Mutating a minibinder against molybdopterin-guanine dinucleotide biosynthesis protein B

The surface covered by the binder consisted of an exposed β-strand, the largely hydrophobic sheet face beside it, and a neighbouring helix. It belonged to molybdopterin-guanine dinucleotide biosynthesis protein B from an unclassified Magnetospirillum. Every structure and binding change described here came from a model's prediction, not from measurement.

Target sequence: MKVFGIAGWSGSGKTTLLVRLIPALVKAGIKVATVKHTHHDPAVGDEECRALARAGAVETVVASPHRLALIHEIHPGETEPPLDWLMKRFAGIDLLLIEGYKWASHPKLEVWNPSLGKSMLAPAEKSIVALASDEPVNAVSLPRFHRDDVEGIAAYICQYCQI

Starting binder, 70 residues: DDDDDVEIEVILSKKRIIIIYESKKANFGKNIGKAYPEMKEDALRALRSEDAEIDVDDGGEIRVRARLRR

Co-folded model of the target and the binder:
């Protein structure tokens, strides 16, 4: 299992990019799970997690300081799974996509939106290996993709993670 | 604080599998890349445990609850 992150300030478009990336990765034969951080211990199944699942993530995780909640969606038309089948289904995640956790050590792409009025994370965070931005960026020497270049970003993640 | 125990609930239905994984440990979930596979391993341990509490509702939803040491 490889680990890669999508980072950026709140409102930068992280979830929007993830919803678009997941289908591209799934089309390439990659089994994707996602993690999202929250500051509270909410009930399982917020709308953003459901959107990621509908996009094709096989597992979605909501993480908080003391609680992890994992949802694994069972596709329509599958028979009711026996316990042994469930044990086999939990194996075989190729890629864990982490939304947020901007200060964690895993490699990540920053979604940068200059209209938010916040400083780019990449200069201070060596774990940021690429940028997604609508505007050209000259402040750092990292690969940059337009936020709409979903295919290019997906290909970059696969090449970086060697999957 | 010093409580290394984790509480785990596995909820099995026709549409989805839900794992709820809780700890009082201060560093819980700090390394999510490690915590994610660990919670899945512990869910499998709970499903195999003879000490787990198992409840089945009228709709066929199965709830398995366990307290595990880490």
């Amino acid at each position: 299992m490889k680990v890669f992150g999508i980072a950026g300030w709140s409102g930068s478009g992280k979830t929007t990019l993830l919803v678009r990336l997941i289908p591209a990765l799934v089309k390439a034969g990659i089994k994707v799970a996602t993690v999202k951080h929250t500051h509270h211990d909410p009930a399982v199944g917020d709308e953003e997690c459901r959107a990621l699942a509908r996009a094709g993530a096989v597992e979605t995780v909501v993480a908080s300081p003391h609680r992890l909640a994992l949802i694994h969606e069972i596709h329509p038309g599958e028979t009711e799974p026996p316990l042994d089948w469930l044990m086999k289904r939990f194996a075989g995640i190729d890629l864990l996509l982490i939304e947020g956790y901007k200060w964690a050590s895993h490699p990540k792409l920053e979604v940068w939106n200059p209209s938010l009025g916040k400083s780019m994370l990449a200069p201070a965070e060596k774990s940021i290996v690429a940028l997604a931005s609508d505007e050209p960026v000259n402040a750092v020497s990292l690969p940059r993709f337009h936020r709409d270049d979903v295919e290019g970003i997906a290909a970059y993640i696969c090449q970086y993670c060697q999957i | 604080d010093d409580d290394d125990d984790v509480e785990i609930e596995v909820i099995l239905s026709k549409k989805r599998i839900i794992i709820i994984y809780e700890s009082k440990k201060a560093n819980f979930g700090k390394n999510i890349g490690k915590a994610y596979p660990e919670m899945k391993e512990d869910a499998l341990r709970a499903l195999r445990s003879e000490d787990a509490e198992i409840d089945v509702d009228d709709g066929g939803e199965i709830r398995v609850r366990a307290r595990l040491r880490r």

The binder's second strand paired with the target's exposed strand through backbone hydrogen bonds to target Leu68, Leu70 and His72, while its first helix lay across the adjoining surface. Each trial mutated the best binder so far, called the template, and was judged against it.

1. With asparagine in place of Lys14 and aspartate in place of Met39, predicted binding dropped sharply. Lys14, in a loop, had only grazed target Ile74 and Glu80, whereas Met39, in the first helix, had rested on target Leu68 and Leu70. The variant could not be placed reliably. A carboxylate between leucines was a plausible cause, although the mutations were not separated.

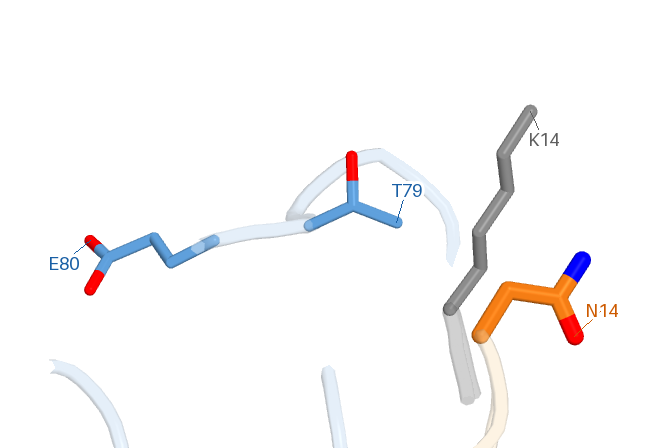
Asparagine in place of Lys14, with the old side chain gray, the new one orange, and target Thr79 and Glu80 blue. Each close-up shows one of several predicted models, with close polar atoms joined by dashes; some don't hold up in repeat predictions, and the text doesn't count them.

2. Given asparagine in place of Tyr21 and alanine in place of Phe28, the binder's modelled hold loosened. Strand position 21 kept its backbone hydrogen bond to target Leu68 but stopped packing against it, and loop position 28 lost target His66, Arg67 and Leu68. The removal of either aromatic ring could have been responsible.

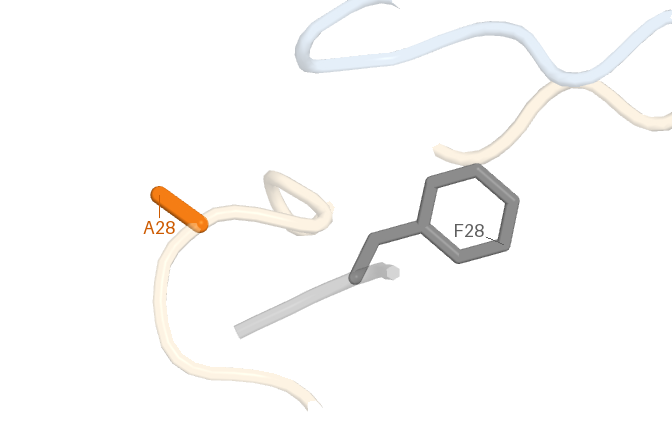
Alanine in place of Phe28, with the old binder laid onto the new pose and no target residue near enough to draw.

3. For proline in place of Glu50, the prediction was weaker binding. Neither residue at this loop position made steady contact with the target, although binder Phe28 lost its packing against target Arg67. Proline may have constrained the loop, but the contacts gave no direct explanation.

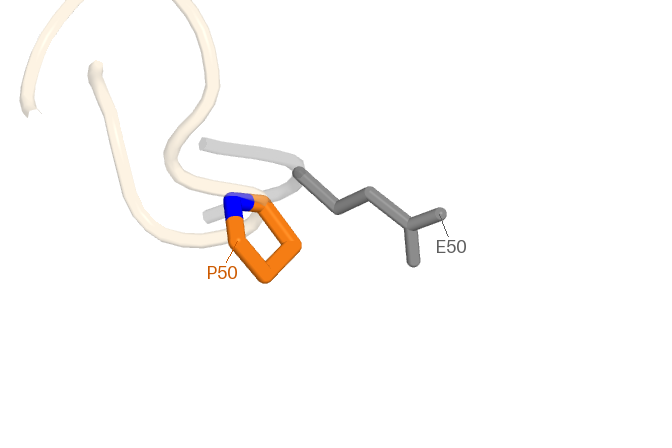
Proline in place of Glu50, with no target residue close enough to show.

4. Methionine was tried in place of Leu47, and binding fell in the model. The longer side chain in the first helix kept target Leu83 and also reached Leu86, while binder Tyr21 stopped packing against target Leu68. An added local contact thus did not ensure a better interface overall.

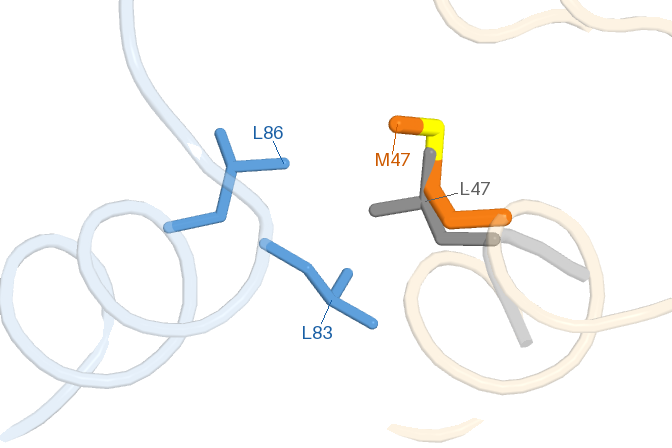
Methionine in place of Leu47, beside target Leu83 and Leu86.

5. Glutamine in place of Tyr36 weakened predicted binding. From the first helix, tyrosine had contacted target Met1, Ala33, Val61, Leu70 and Leu96 and formed a hydrogen bond with Glu59. No dependable pose emerged for the variant. Glutamine can form hydrogen bonds too, but probably could not replace the ring's broad nonpolar surface.

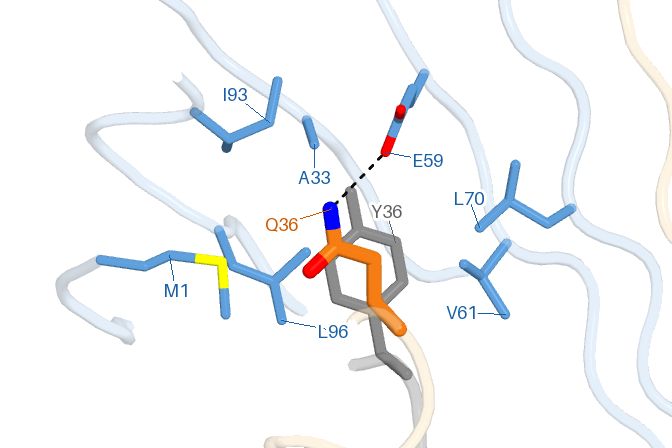
Glutamine in place of Tyr36, among target Met1, Ala33, Glu59, Val61, Leu70 and Leu96.

6. With threonine in place of Ile62, the binder was expected to outbind the template. This position in the fourth strand had no steady target contact before or after, so the contacts did not explain the gain. The variant became the template.

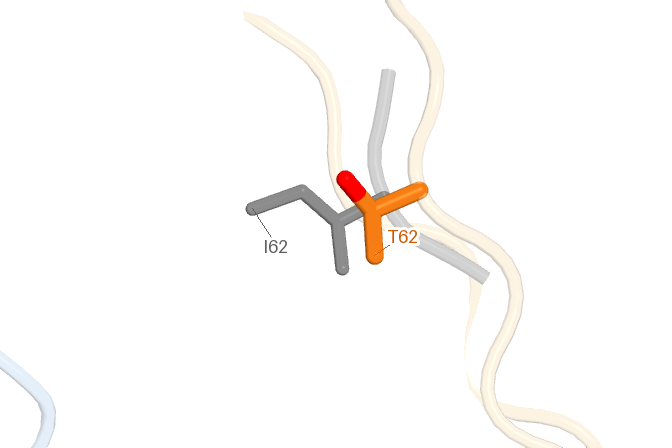
Threonine in place of Ile62, with no target residue within drawing range.

7. Computed binding, given proline in place of Lys40, dropped steeply. The lysine had formed a salt bridge with target Glu59, lain against Leu70 and Phe90, and donated a hydrogen bond to the Phe90 backbone. The variant had no trustworthy placement. Proline could supply neither polar interaction and probably also disturbed the first helix.

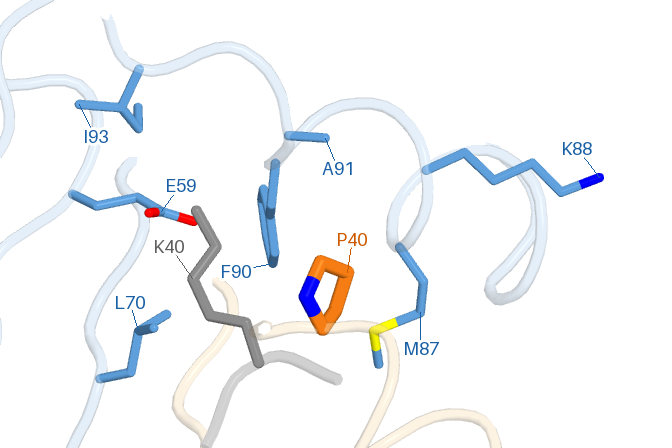
Proline in place of Lys40, with target residues including Glu59, Leu70 and Phe90.

8. When glutamate stood in place of Arg48, the binder's predicted grip loosened. Arginine, at the end of the first helix, had packed against target Met87, which glutamate scarcely reached. The long aliphatic stem of arginine may have served as a hydrophobic contact.

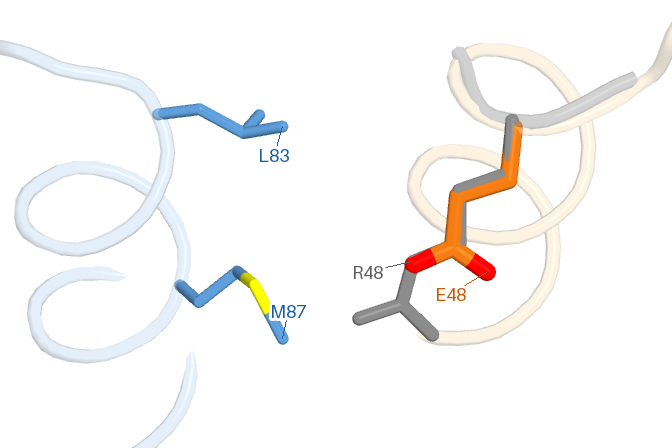
Glutamate in place of Arg48, near target Leu83 and Met87.

9. For aspartate in place of Ser49, the model's call was stronger binding. Neither residue touched the target steadily. Aspartate may have suited the loop following the first helix, but the contacts offered no reason. The mutation joined Thr62 in the template.

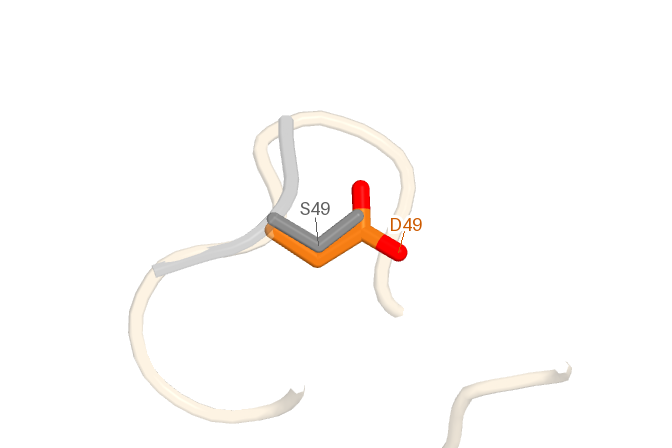
Aspartate in place of Ser49, with no target residue near enough to appear.

10. Aspartate was tried in place of Glu7, and computed binding declined. This position in the first strand made no lasting target contact in either form. Binder Ile17 lost its contact with target Ile74, but the link to the shortened side chain was unclear.

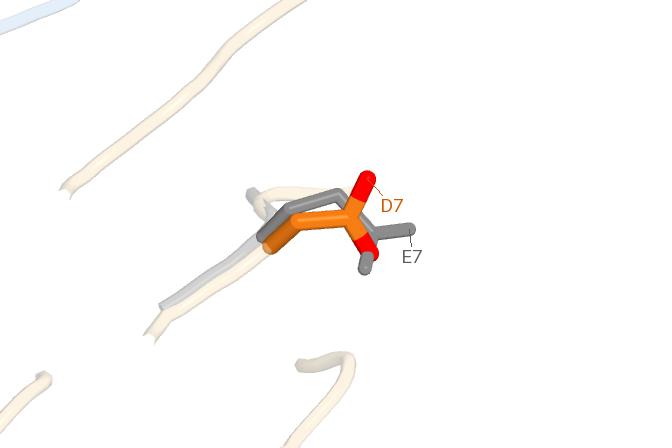
Aspartate in place of Glu7, with no target residue close enough to draw.

11. Lysine in place of Tyr36 greatly weakened predicted binding. The model found no reliable arrangement for the complex. Although lysine might in principle have paired with target Glu59, it brought a charge to the largely nonpolar site that tyrosine had filled and, like glutamine, lacked the ring.

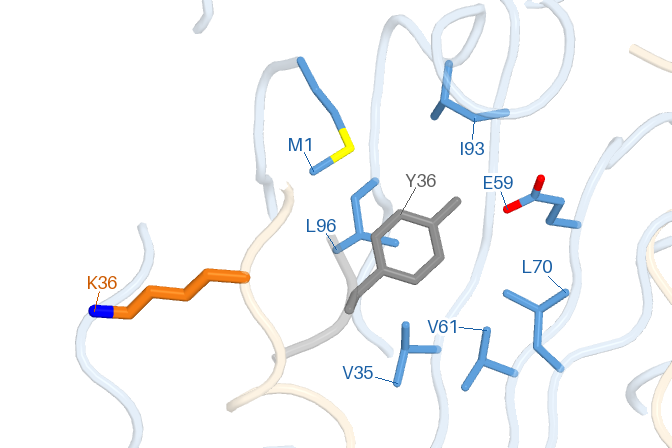
Lysine in place of Tyr36, laid onto the earlier design's pose among target Met1, Val35, Glu59, Val61, Leu70 and Leu96.

12. With leucine in place of Tyr36 and isoleucine in place of Leu47, the binder was predicted to underperform the template. Leu36 retained target Val61 and Leu96 but lost Met1, Ala33, Leu70 and the hydrogen bond to Glu59. Binder Ile47 still touched target Leu83. Hydrophobicity alone seemed insufficient at position 36, though the second mutation could have contributed.

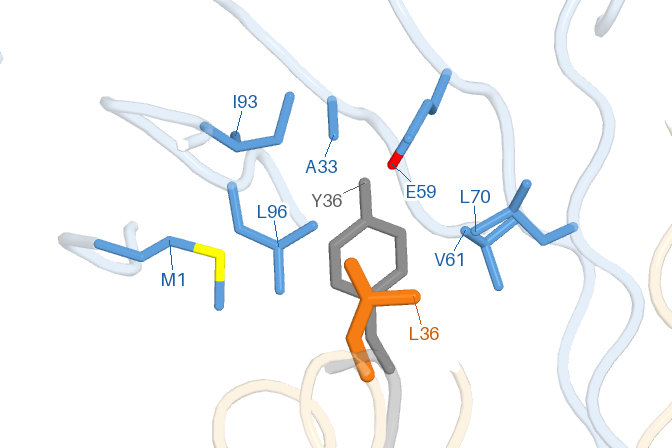
Leucine in place of Tyr36, with target residues including Glu59, Val61 and Leu96.

13. Modelled binding, given valine in place of Ile32 and glycine in place of Leu44, fell sharply. Val32 kept target Val35, Ile98 and Tyr101 but lost Leu68. Gly44 gave up target Met87 and Phe90 and merely brushed Leu83. Both mutations removed nonpolar bulk from the first helix, and glycine may also have destabilized it, but their shares remained unknown.

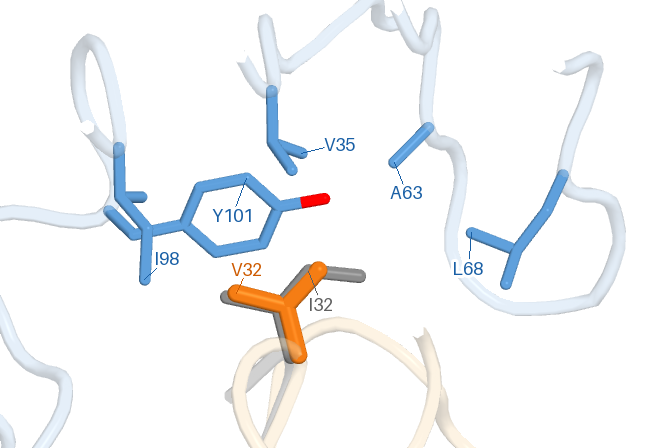
Valine in place of Ile32, among target Val35, Ala63, Leu68, Ile98 and Tyr101.

14. With tyrosine in place of Ile32, the predicted hold loosened greatly. The ring kept target Val35 and Tyr101 and reached Ala63, but lost Leu68 and Ile98. Binder Ile17 and Ile19 also lost target Phe90, suggesting that the oversized residue had shifted the wider interface.

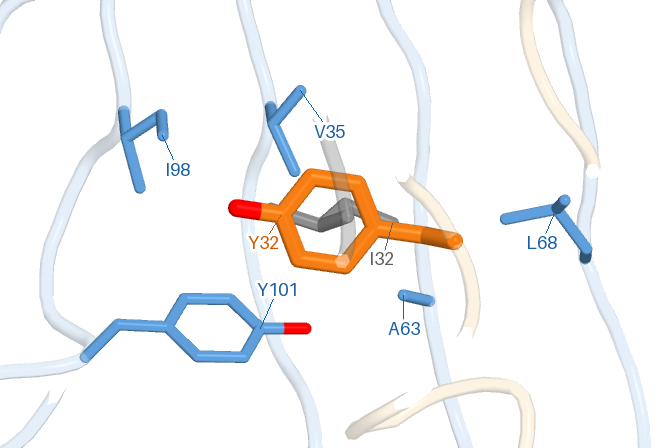
Tyrosine in place of Ile32, with target Val35, Ala63, Leu68, Ile98 and Tyr101.

15. For asparagine in place of Lys15 and leucine in place of Met39, the forecast was reduced binding. Loop residue 15 kept its backbone hydrogen bond to target Ile74. Leu39 retained target Leu68 and Leu70 but missed Val61, which methionine reached in this template. Methionine's flexible length may have fitted better, although position 39 was again not tested alone.

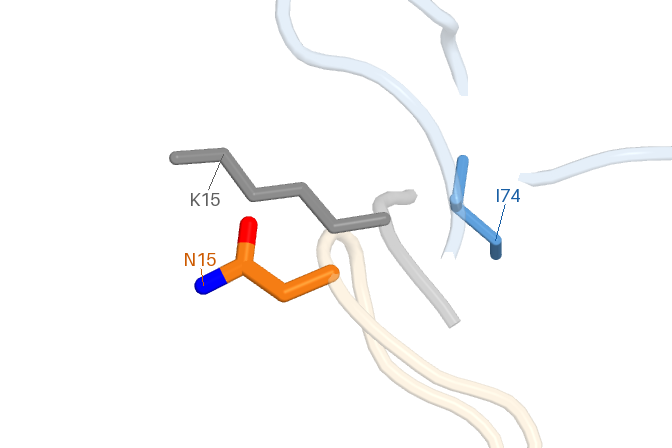
Asparagine in place of Lys15, beside target Ile74.

16. Arginine was tried in place of Tyr21, and binding decreased according to the model. Arginine preserved both the backbone hydrogen bond and the packing with target Leu68. However, binder Arg16, Ile20 and Ile32 lost target Ile71, Ala69 and Leu68, respectively. Together with trial 2, this suggested that the ring helped to seat the strand.

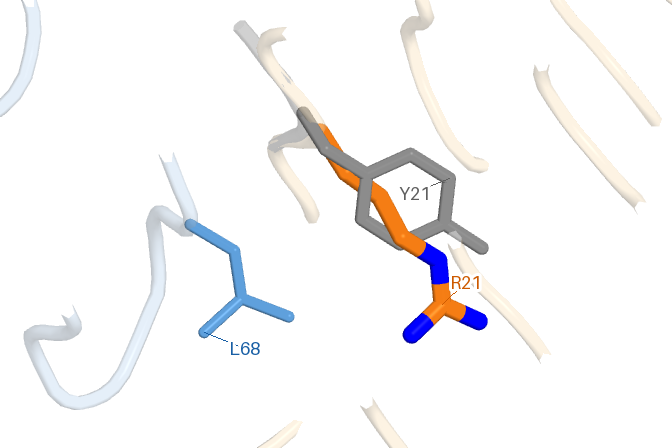
Arginine in place of Tyr21, beside target Leu68.

17. Tyrosine in place of Ile17, together with isoleucine in place of Pro37, strengthened predicted binding. On the second strand, Tyr17 kept the backbone pairing with target His72 and the packing against His72, Leu86 and Phe90. It lost target Ile74 but added hydrogen bonds to Glu59 and His72. Ile37 touched target Met1, as proline had. The new polar bonds, a more regular first helix, or both could have explained the gain, and both mutations were kept.

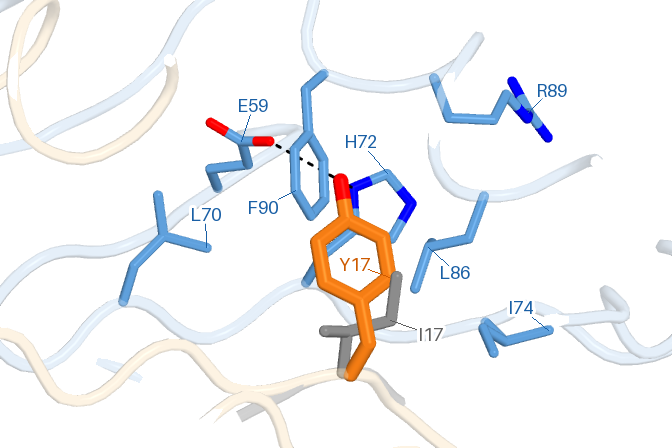
Tyrosine in place of Ile17, with target residues including Glu59, His72, Ile74, Leu86 and Phe90.

The best design was that of trial 17, which carried Tyr17, Ile37, Asp49 and Thr62. Its interface was modelled with confidence, and it was predicted to bind far better than the starting binder.

Final sequence: DDDDDVEIEVILSKKRYIIIYESKKANFGKNIGKAYIEMKEDALRALRDEDAEIDVDDGGETRVRARLRR

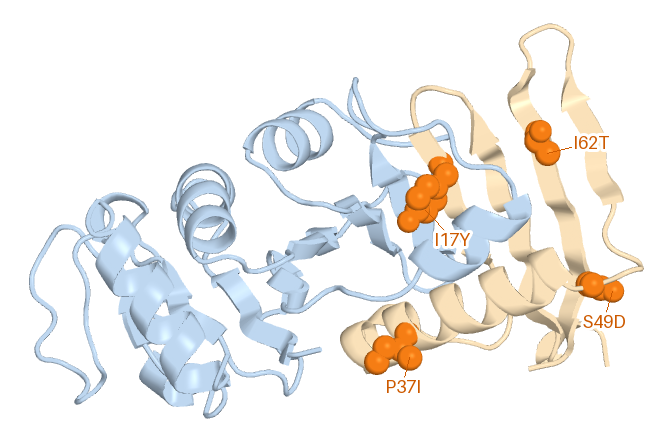
The final complex, with the target pale blue, the binder pale orange, and side chains that differ from the start as orange spheres.

For this target, the predictions favored a binder strand paired through residues 17, 19 and 21, with Tyr21 and Phe28 covering target Leu68. Along the binder's helix, they favored a medium-sized branched residue at 32, tyrosine at 36 and lysine at 40. They also favored keeping Leu47 and Arg48 against the target's helix and, on the evidence of paired mutations only, Met39 and Leu44. Target Glu59 was the polar focus of this largely hydrophobic surface, engaged by binder Tyr36, Lys40 and finally Tyr17, whose benefit was not separated from that of Ile37. Binder Asp49 and Thr62 helped without steady target contact. The predictions disfavored replacing the interface's aromatic rings, putting charge into the nonpolar patch, enlarging position 32 to tyrosine, and introducing proline at 40 or 50.